Interviewer: The target is an HTH merR-type domain-containing protein from Actinomycetes.

Its sequence is: MKSSTLSVGEVAERFGLATHVLRHWESVGLLKPARAGDRRRYDDNDVYRIAIILRAKEAGLSLDGIREMFQKPREREAILKEHKRELERRIAAAQASLAIVDCALGCEHDDFTQCAHFREAVARAG

The starting minibinder is: SEPMINILREYYEEAKEEGDPEKFRKNQIDLLEFMRKEGYSEEARQEVIEEGRELMKELMKALQ

The two are predicted to dock like this:
């Protein structure tokens, strides 16, 4: 039964990827599609795994981190907790930046560097 | 780098099957840029360039 599998080209098109991206992920151990002769066949589990890889990359995880989560389920929580801490650091930095921008936008002075609210915001950021 | 050469050869076989040497050239360019972004060495990228030249010669001969 072969009606539920996709070629590498079909999968690449579905996800907006070049086919060498999928082949690279295979070479680094993230994917293992079946073969029909010399052609790769991607089933629903392969497609789901590709979706997970893309979401993890969007979240900022490295390919090595993603592979470890697949290969070492017991280490998954630790890997994710460390990544969560990194994201929290980036959120805090972005919030500090946003506060500075908001203060500059709310300043009544022609020169916002003279605004007391702005000076206070800069001091709090750091 | 053996995995990148294998990917290039797969692009060659696809282009040969489709009779489309310009597709091979475009895919090689895209592969080289992907390798640069992934941090492959200049030496590894040069290997792909050299193999690509040889495969293009083979492709043009095969499609004549």
């Amino acid at each position: 039964m072969k009606s539920s599998t996709l070629s590498v080209g079909e999968v690449a098109e579905r996800f907006g990827l070049a086919t060498h991206v999928l082949r690279h992920w295979e070479s680094v151990g993230l994917l293992k599609p079946a073969r029909a002769g010399d052609r790769r066949r991607y089933d629903d589990n392969d497609v789901y795994r590709i979706a997970i890889i893309l979401r993890a990359k969007e979240a900022g995880l490295s390919l090595d981190g993603i592979r470890e989560m697949f290969q070492k389920p017991r280490e998954r929580e630790a890997i994710l907790k460390e990544h969560k801490r990194e994201l929290e650091r980036r959120i805090a930095a972005a919030q500090a930046s946003l506060a500075i921008v908001d203060c500059a936008l709310g300043c009544e002075h022609d020169d916002f560097t003279q605004c007391a609210h702005f000076r206070e915001a800069v001091a709090r950021a750091g | 780098s053996e995995p990148m050469i294998n990917i290039l050869r797969e692009y060659y076989e696809e282009a040969k099957e489709e009779g489309d040497p310009e597709k091979f050239r475009k895919n090689q360019i895209d592969l080289l840029e992907f390798m640069r972004k992934e941090g492959y060495s200049e030496e590894a990228r040069q290997e792909v360039i050299e193999e690509g030249r040889e495969l293009m010669k083979e492709l043009m001969k095969a499609l004549q």

Designer: Every structure here is predicted, and every verdict on binding is computed from those structures rather than measured.

Interviewer: The first round makes two substitutions in the binder, P21A and Y40F. What happens?

Designer: P21, in the second helix, has no lasting contact with the target, while Y40, in a loop, hydrogen-bonds to target H24. With both changed, predicted binding is stronger, and the pair is carried forward. A21 stays out of contact, and F40, lacking the hydroxyl, rests its ring against H24. Ring packing may suit that histidine, or alanine may suit the helix, but the two effects cannot be separated.

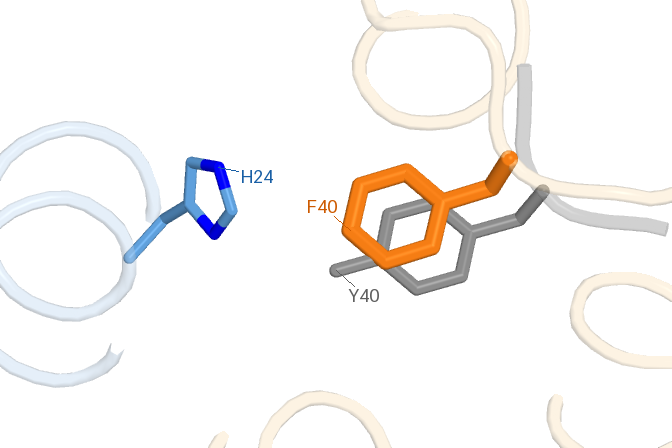
Y40F beside target H24, with the old side chain in gray, the new one in orange and the target residue in blue. The close-ups each come from a single predicted structure, whose polar contacts are dashed; the discussion ignores those that don't recur across predictions.

Interviewer: With those in place, what does E38L do?

Designer: E38, in the binder's second helix, only grazes target H24, K57 and L63. The leucine variant is predicted to bind far worse and is set aside. It has no reliable placement on the target, so its contacts cannot be read. Glutamate's negative charge may complement K57 even with so little direct contact, and leucine offers no such attraction.

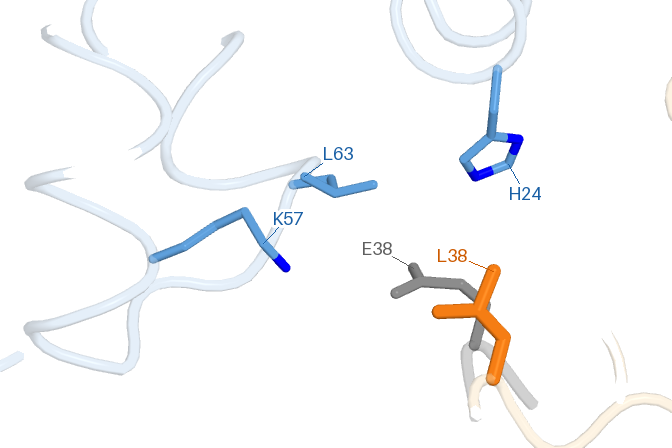
E38L with target H24, K57 and L63.

Interviewer: And the same exchange in the first helix, E14L?

Designer: Binder E14 forms a salt bridge with target R23. The modelled interface deteriorates sharply compared with the best design so far, so E14 stays. No dependable bound arrangement emerges, probably because a hydrocarbon side chain cannot replace a carboxylate as the partner of a positively charged arginine.

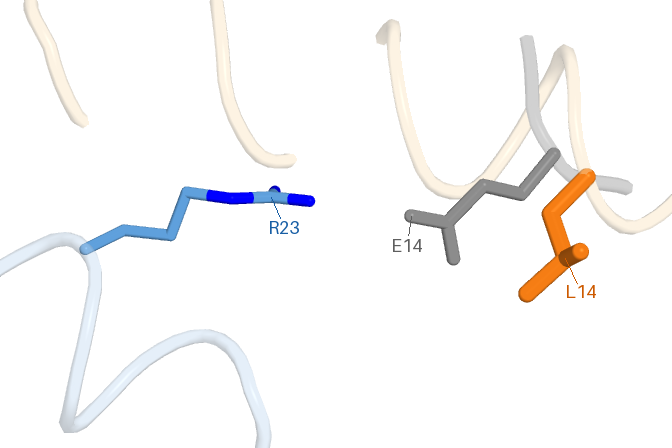
E14L with target R23.

Interviewer: How does E38H fare?

Designer: This again replaces the glutamate that brushes target H24, K57 and L63. It is predicted to be strongly deleterious and is dropped. The binder's position becomes uncertain. Histidine is polar and can hydrogen-bond, but like leucine it lacks a negative charge, which suggests that polarity alone is not enough near K57.

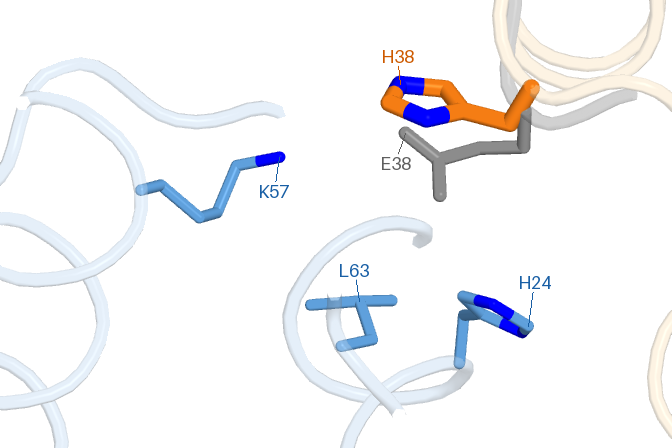
E38H laid onto the earlier design's pose, with target H24, K57 and L63.

Interviewer: What about L32V?

Designer: L32 sits in the binder's second helix and makes no consistent contact with the target. The modelled interface improves, and this variant becomes the best design so far. Valine makes no consistent contact either, so the contacts do not explain the gain. An indirect effect on the binder's own packing is possible.

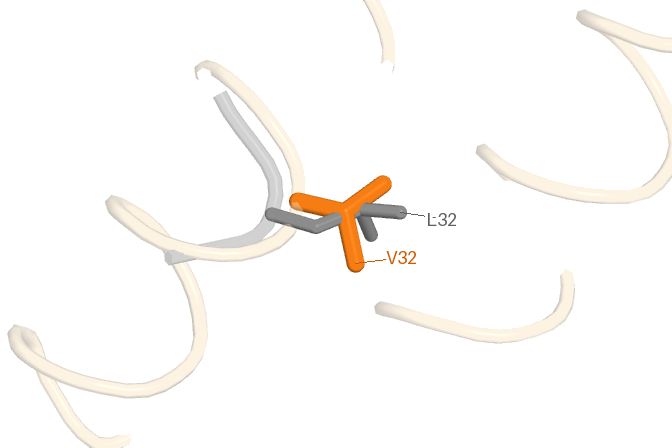
L32V, with no target residue close enough to be drawn.

Interviewer: The next round combines L31Q and F40N. What is the result?

Designer: Binder L31 lies against target H20, and binder F40 against target H24. The double variant is expected to be a much weaker binder, and neither substitution is kept. It finds no convincing position on the target. Polar amides probably cover the histidine rings less well than the hydrophobic side chains they replace, though either change could account for most of the loss.

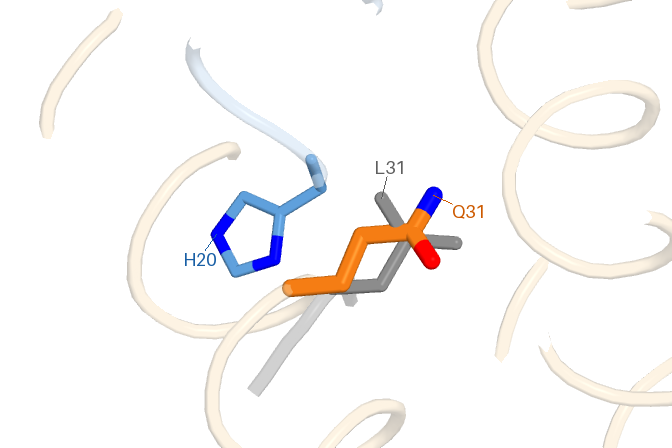
L31Q with target H20.

Interviewer: What follows from E10R?

Designer: E10, in the binder's first helix, lies along target R23 and forms salt bridges with both R23 and target R40. Predicted binding is far weaker, so the glutamate is retained. The variant yields no trustworthy complex. Reversing the charge removes the partner of those arginines and puts another positive group beside them, likely turning attraction into repulsion.

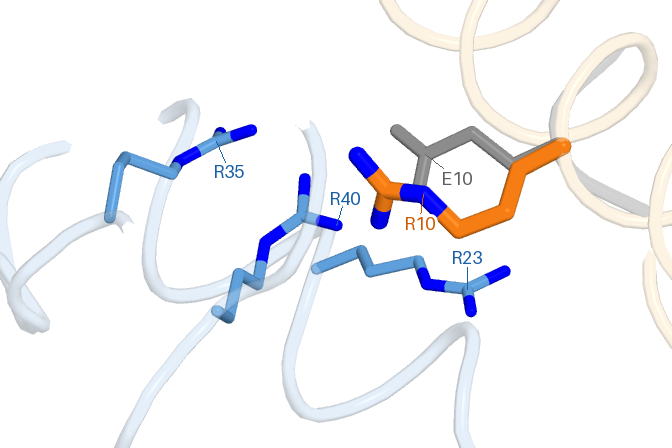
E10R laid onto the earlier design's pose, with target R23, R35 and R40.

Interviewer: And D30T?

Designer: D30, in the binder's second helix, makes only glancing contact with target H20. The variant is predicted to bind much worse and is discarded. Threonine does sit against H20, so the contacts offer no clear explanation. Its branching near the backbone may suit the helix poorly, or the lost negative charge may matter. Closer contact alone does not guarantee a better design.

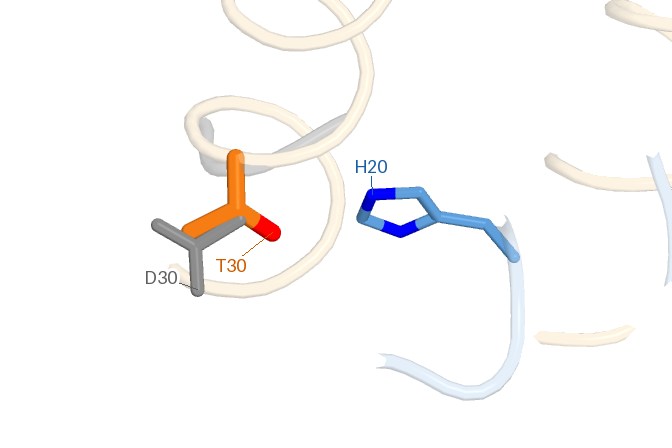
D30T with target H20.

Interviewer: What does E17K do?

Designer: E17, in the binder's first helix, forms a salt bridge with target R39 in the starting design, but has no persistent contact in the best design so far. The modelled interface deteriorates greatly, and E17 stays. The lysine brings its positive charge close to R39, so repulsion is a plausible cause. Binder P3 gains a contact with target S27 in this variant, evidently without making up the difference.

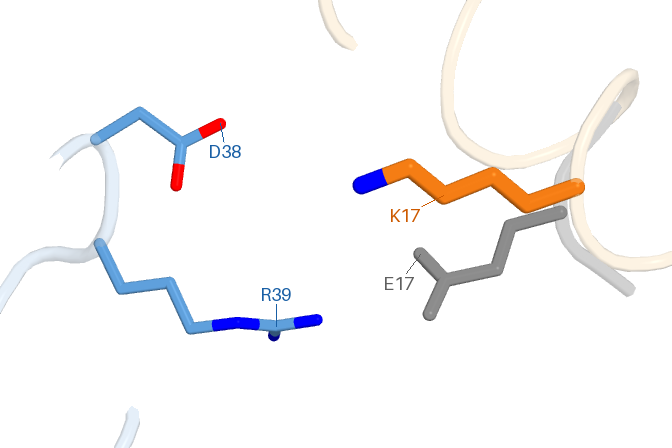
E17K with target D38 and R39.

Interviewer: How does the design respond to F34T?

Designer: F34 reaches from the binder's second helix to press against target H20, V21 and H24. With threonine there, predicted binding is much weaker, and the substitution is rejected. The binder can no longer be placed with confidence. Threonine is probably too short to cover the patch that the aromatic ring spans.

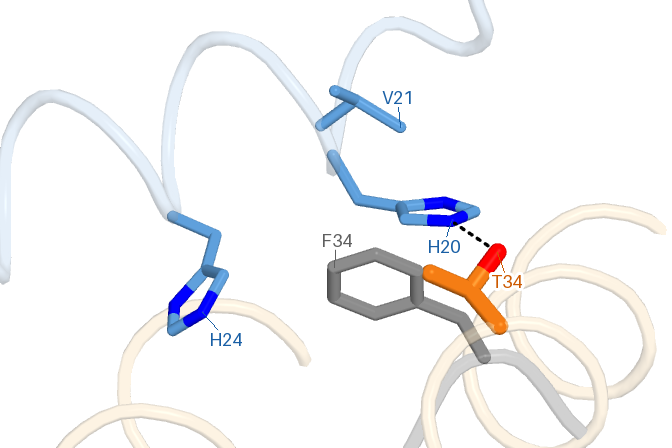
F34T with target H20, V21 and H24.

Interviewer: And F34Y at the same position?

Designer: The starting point is the same phenylalanine against target H20, V21 and H24. This substitution is predicted to be beneficial, and it joins A21, V32 and F40 in the best design so far. Tyrosine preserves that packing and adds a hydrogen bond to H24. The likely advantage is that the ring still covers the patch while its hydroxyl gives the histidine a polar partner.

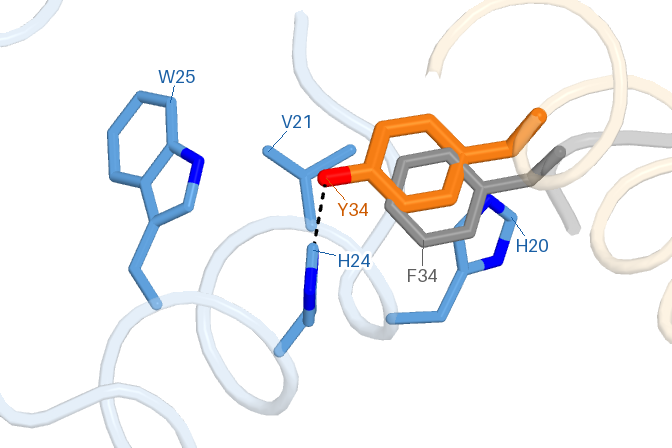
F34Y with target H20, V21, H24 and W25.

Interviewer: From there, what happens with Y34S?

Designer: Binder Y34 covers target H20, V21 and H24 and hydrogen-bonds to H24. The serine variant is expected to be a far weaker binder, so tyrosine remains. No well-defined complex is predicted. Serine, like threonine, has a hydroxyl but no ring, which suggests that the hydroxyl helps only when a large side chain fills the space and carries it to H24.

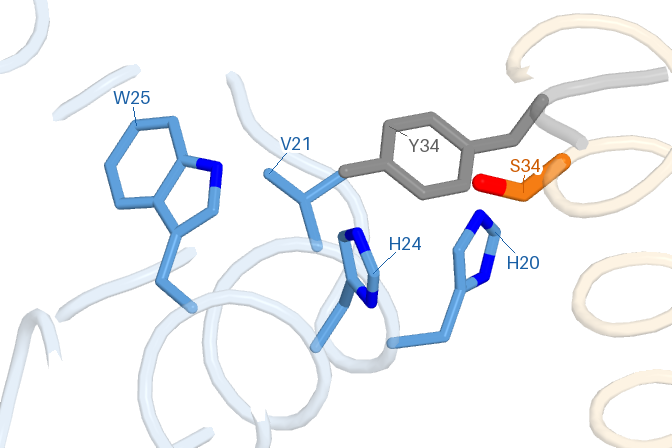
Y34S with target H20, V21, H24 and W25.

Interviewer: What about P3L, near the binder's amino terminus?

Designer: In the best design so far, P3 sits at the start of the first helix and touches target S27. Leucine is predicted to bind worse and is not adopted. It still touches S27, so the contacts leave the decline unexplained. Proline often fits well in a helix's first turn, and its rigidity may help here.

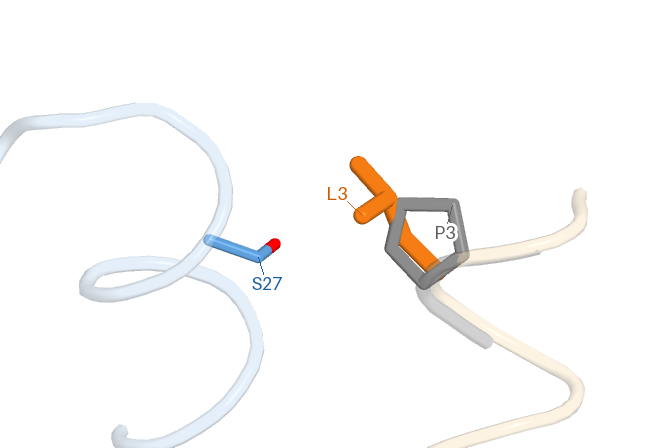
P3L with target S27.

Interviewer: Another round pairs E10D with Y34F. How does it come out?

Designer: Binder E10 bridges target R23 and R40, while binder Y34 meets target H20, V21 and H24, with its hydrogen bond to H24. Together the substitutions are predicted to be highly deleterious, and both are dropped. The variant has no reliable binding position. Y34F simply restores the previous best design, which does have a defined interface, so E10D appears responsible for that further loss. Aspartate keeps the charge but is one carbon shorter, and may not reach the arginines properly.

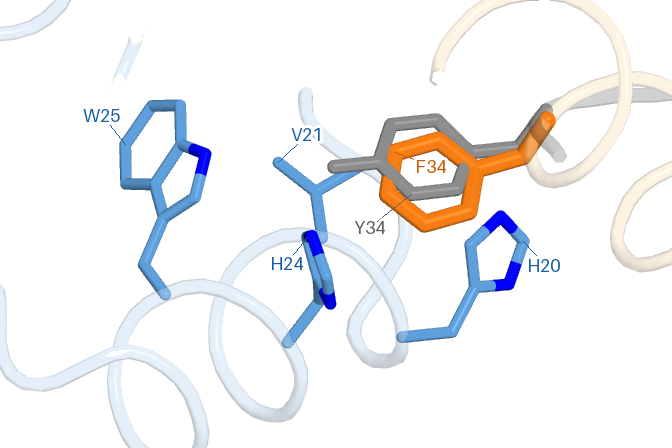
Y34F with target H20, V21, H24 and W25.

Interviewer: And I7T together with Y34T?

Designer: I7, in the binder's first helix, nestles among target H20, R23 and H24, and binder Y34 covers the same histidines and target V21. Predicted binding is far weaker, and neither change is carried forward. The bound arrangement is again uncertain. Both substitutions remove nonpolar bulk, but threonine at position 34 is already very damaging alone, so this round cannot tell us what I7T costs.

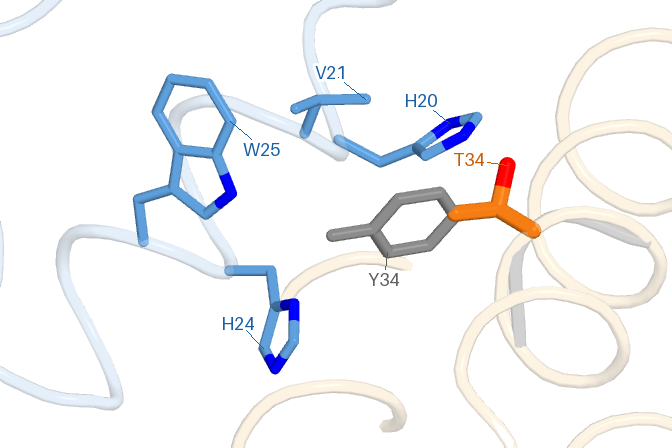
Y34T laid onto the earlier design's pose, with target H20, V21, H24 and W25.

Interviewer: What does E14Q do?

Designer: Binder E14 still holds its salt bridge to target R23. The glutamine variant is expected to be a weaker binder, so E14 is kept. Q14 makes no sustained contact with the target. Glutamine is about the size of glutamate but neutral, so this result and E14L both point to the charge as the useful feature.

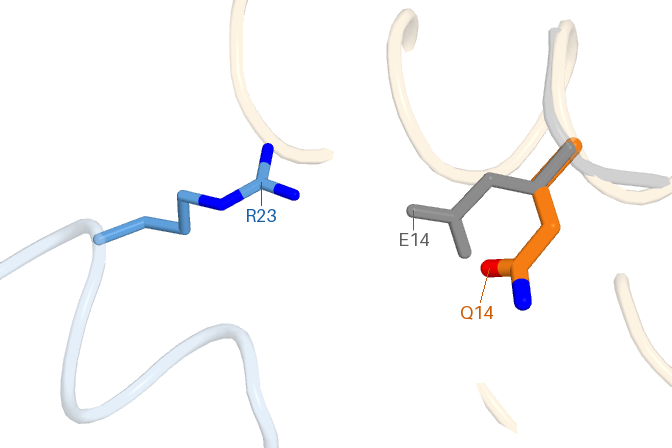
E14Q with target R23.

Interviewer: Which design is best overall?

Designer: It is the one carrying P21A, L32V, F34Y and Y40F. It is predicted to bind far better than the starting design, and its interface is modelled with confidence.

Its sequence is: SEPMINILREYYEEAKEEGDAEKFRKNQIDLVEYMRKEGFSEEARQEVIEEGRELMKELMKALQ

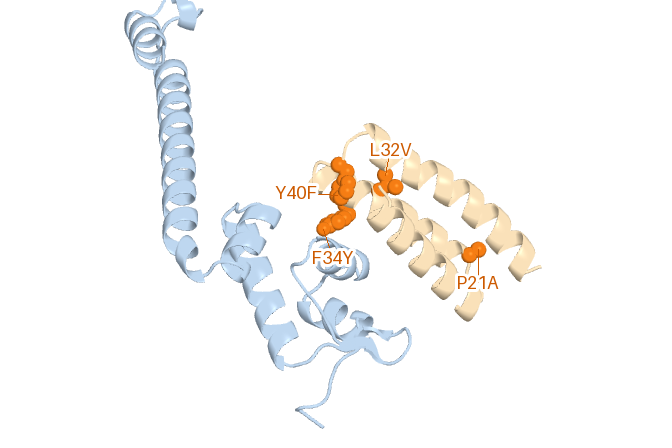
The whole final complex, with the target in pale blue, the binder in pale orange and the side chains that differ from the start as orange spheres.

Interviewer: What does this target want from a binder?

Designer: The predictions favor hydrophobic and aromatic cover over target H20, V21 and H24. Binder M4, I7, L31, Y34 and F40 supply it, while binder Y11 leans on H20 and hydrogen-bonds to target T19 and H20. Position 34 gives the clearest lesson: it needs a ring, and tyrosine does best of those tried, probably through its hydrogen bond to H24. The roles of M4 and Y11 rest on modelled contacts alone, since neither is varied.

Around that patch, the predictions favor negative charges with enough reach. Binder E10 pairs with target R23 and R40, binder E14 with R23, and, in the final design, binder E38 with target K57. They also favor keeping binder P3, E17 and D30, and valine at position 32, though the reasons are less certain. What to avoid is a small polar side chain in place of the ring at 34, a neutral replacement for glutamate at 14 or 38, a shorter acid at 10, and a positive charge at 10 or 17, near the target's arginines.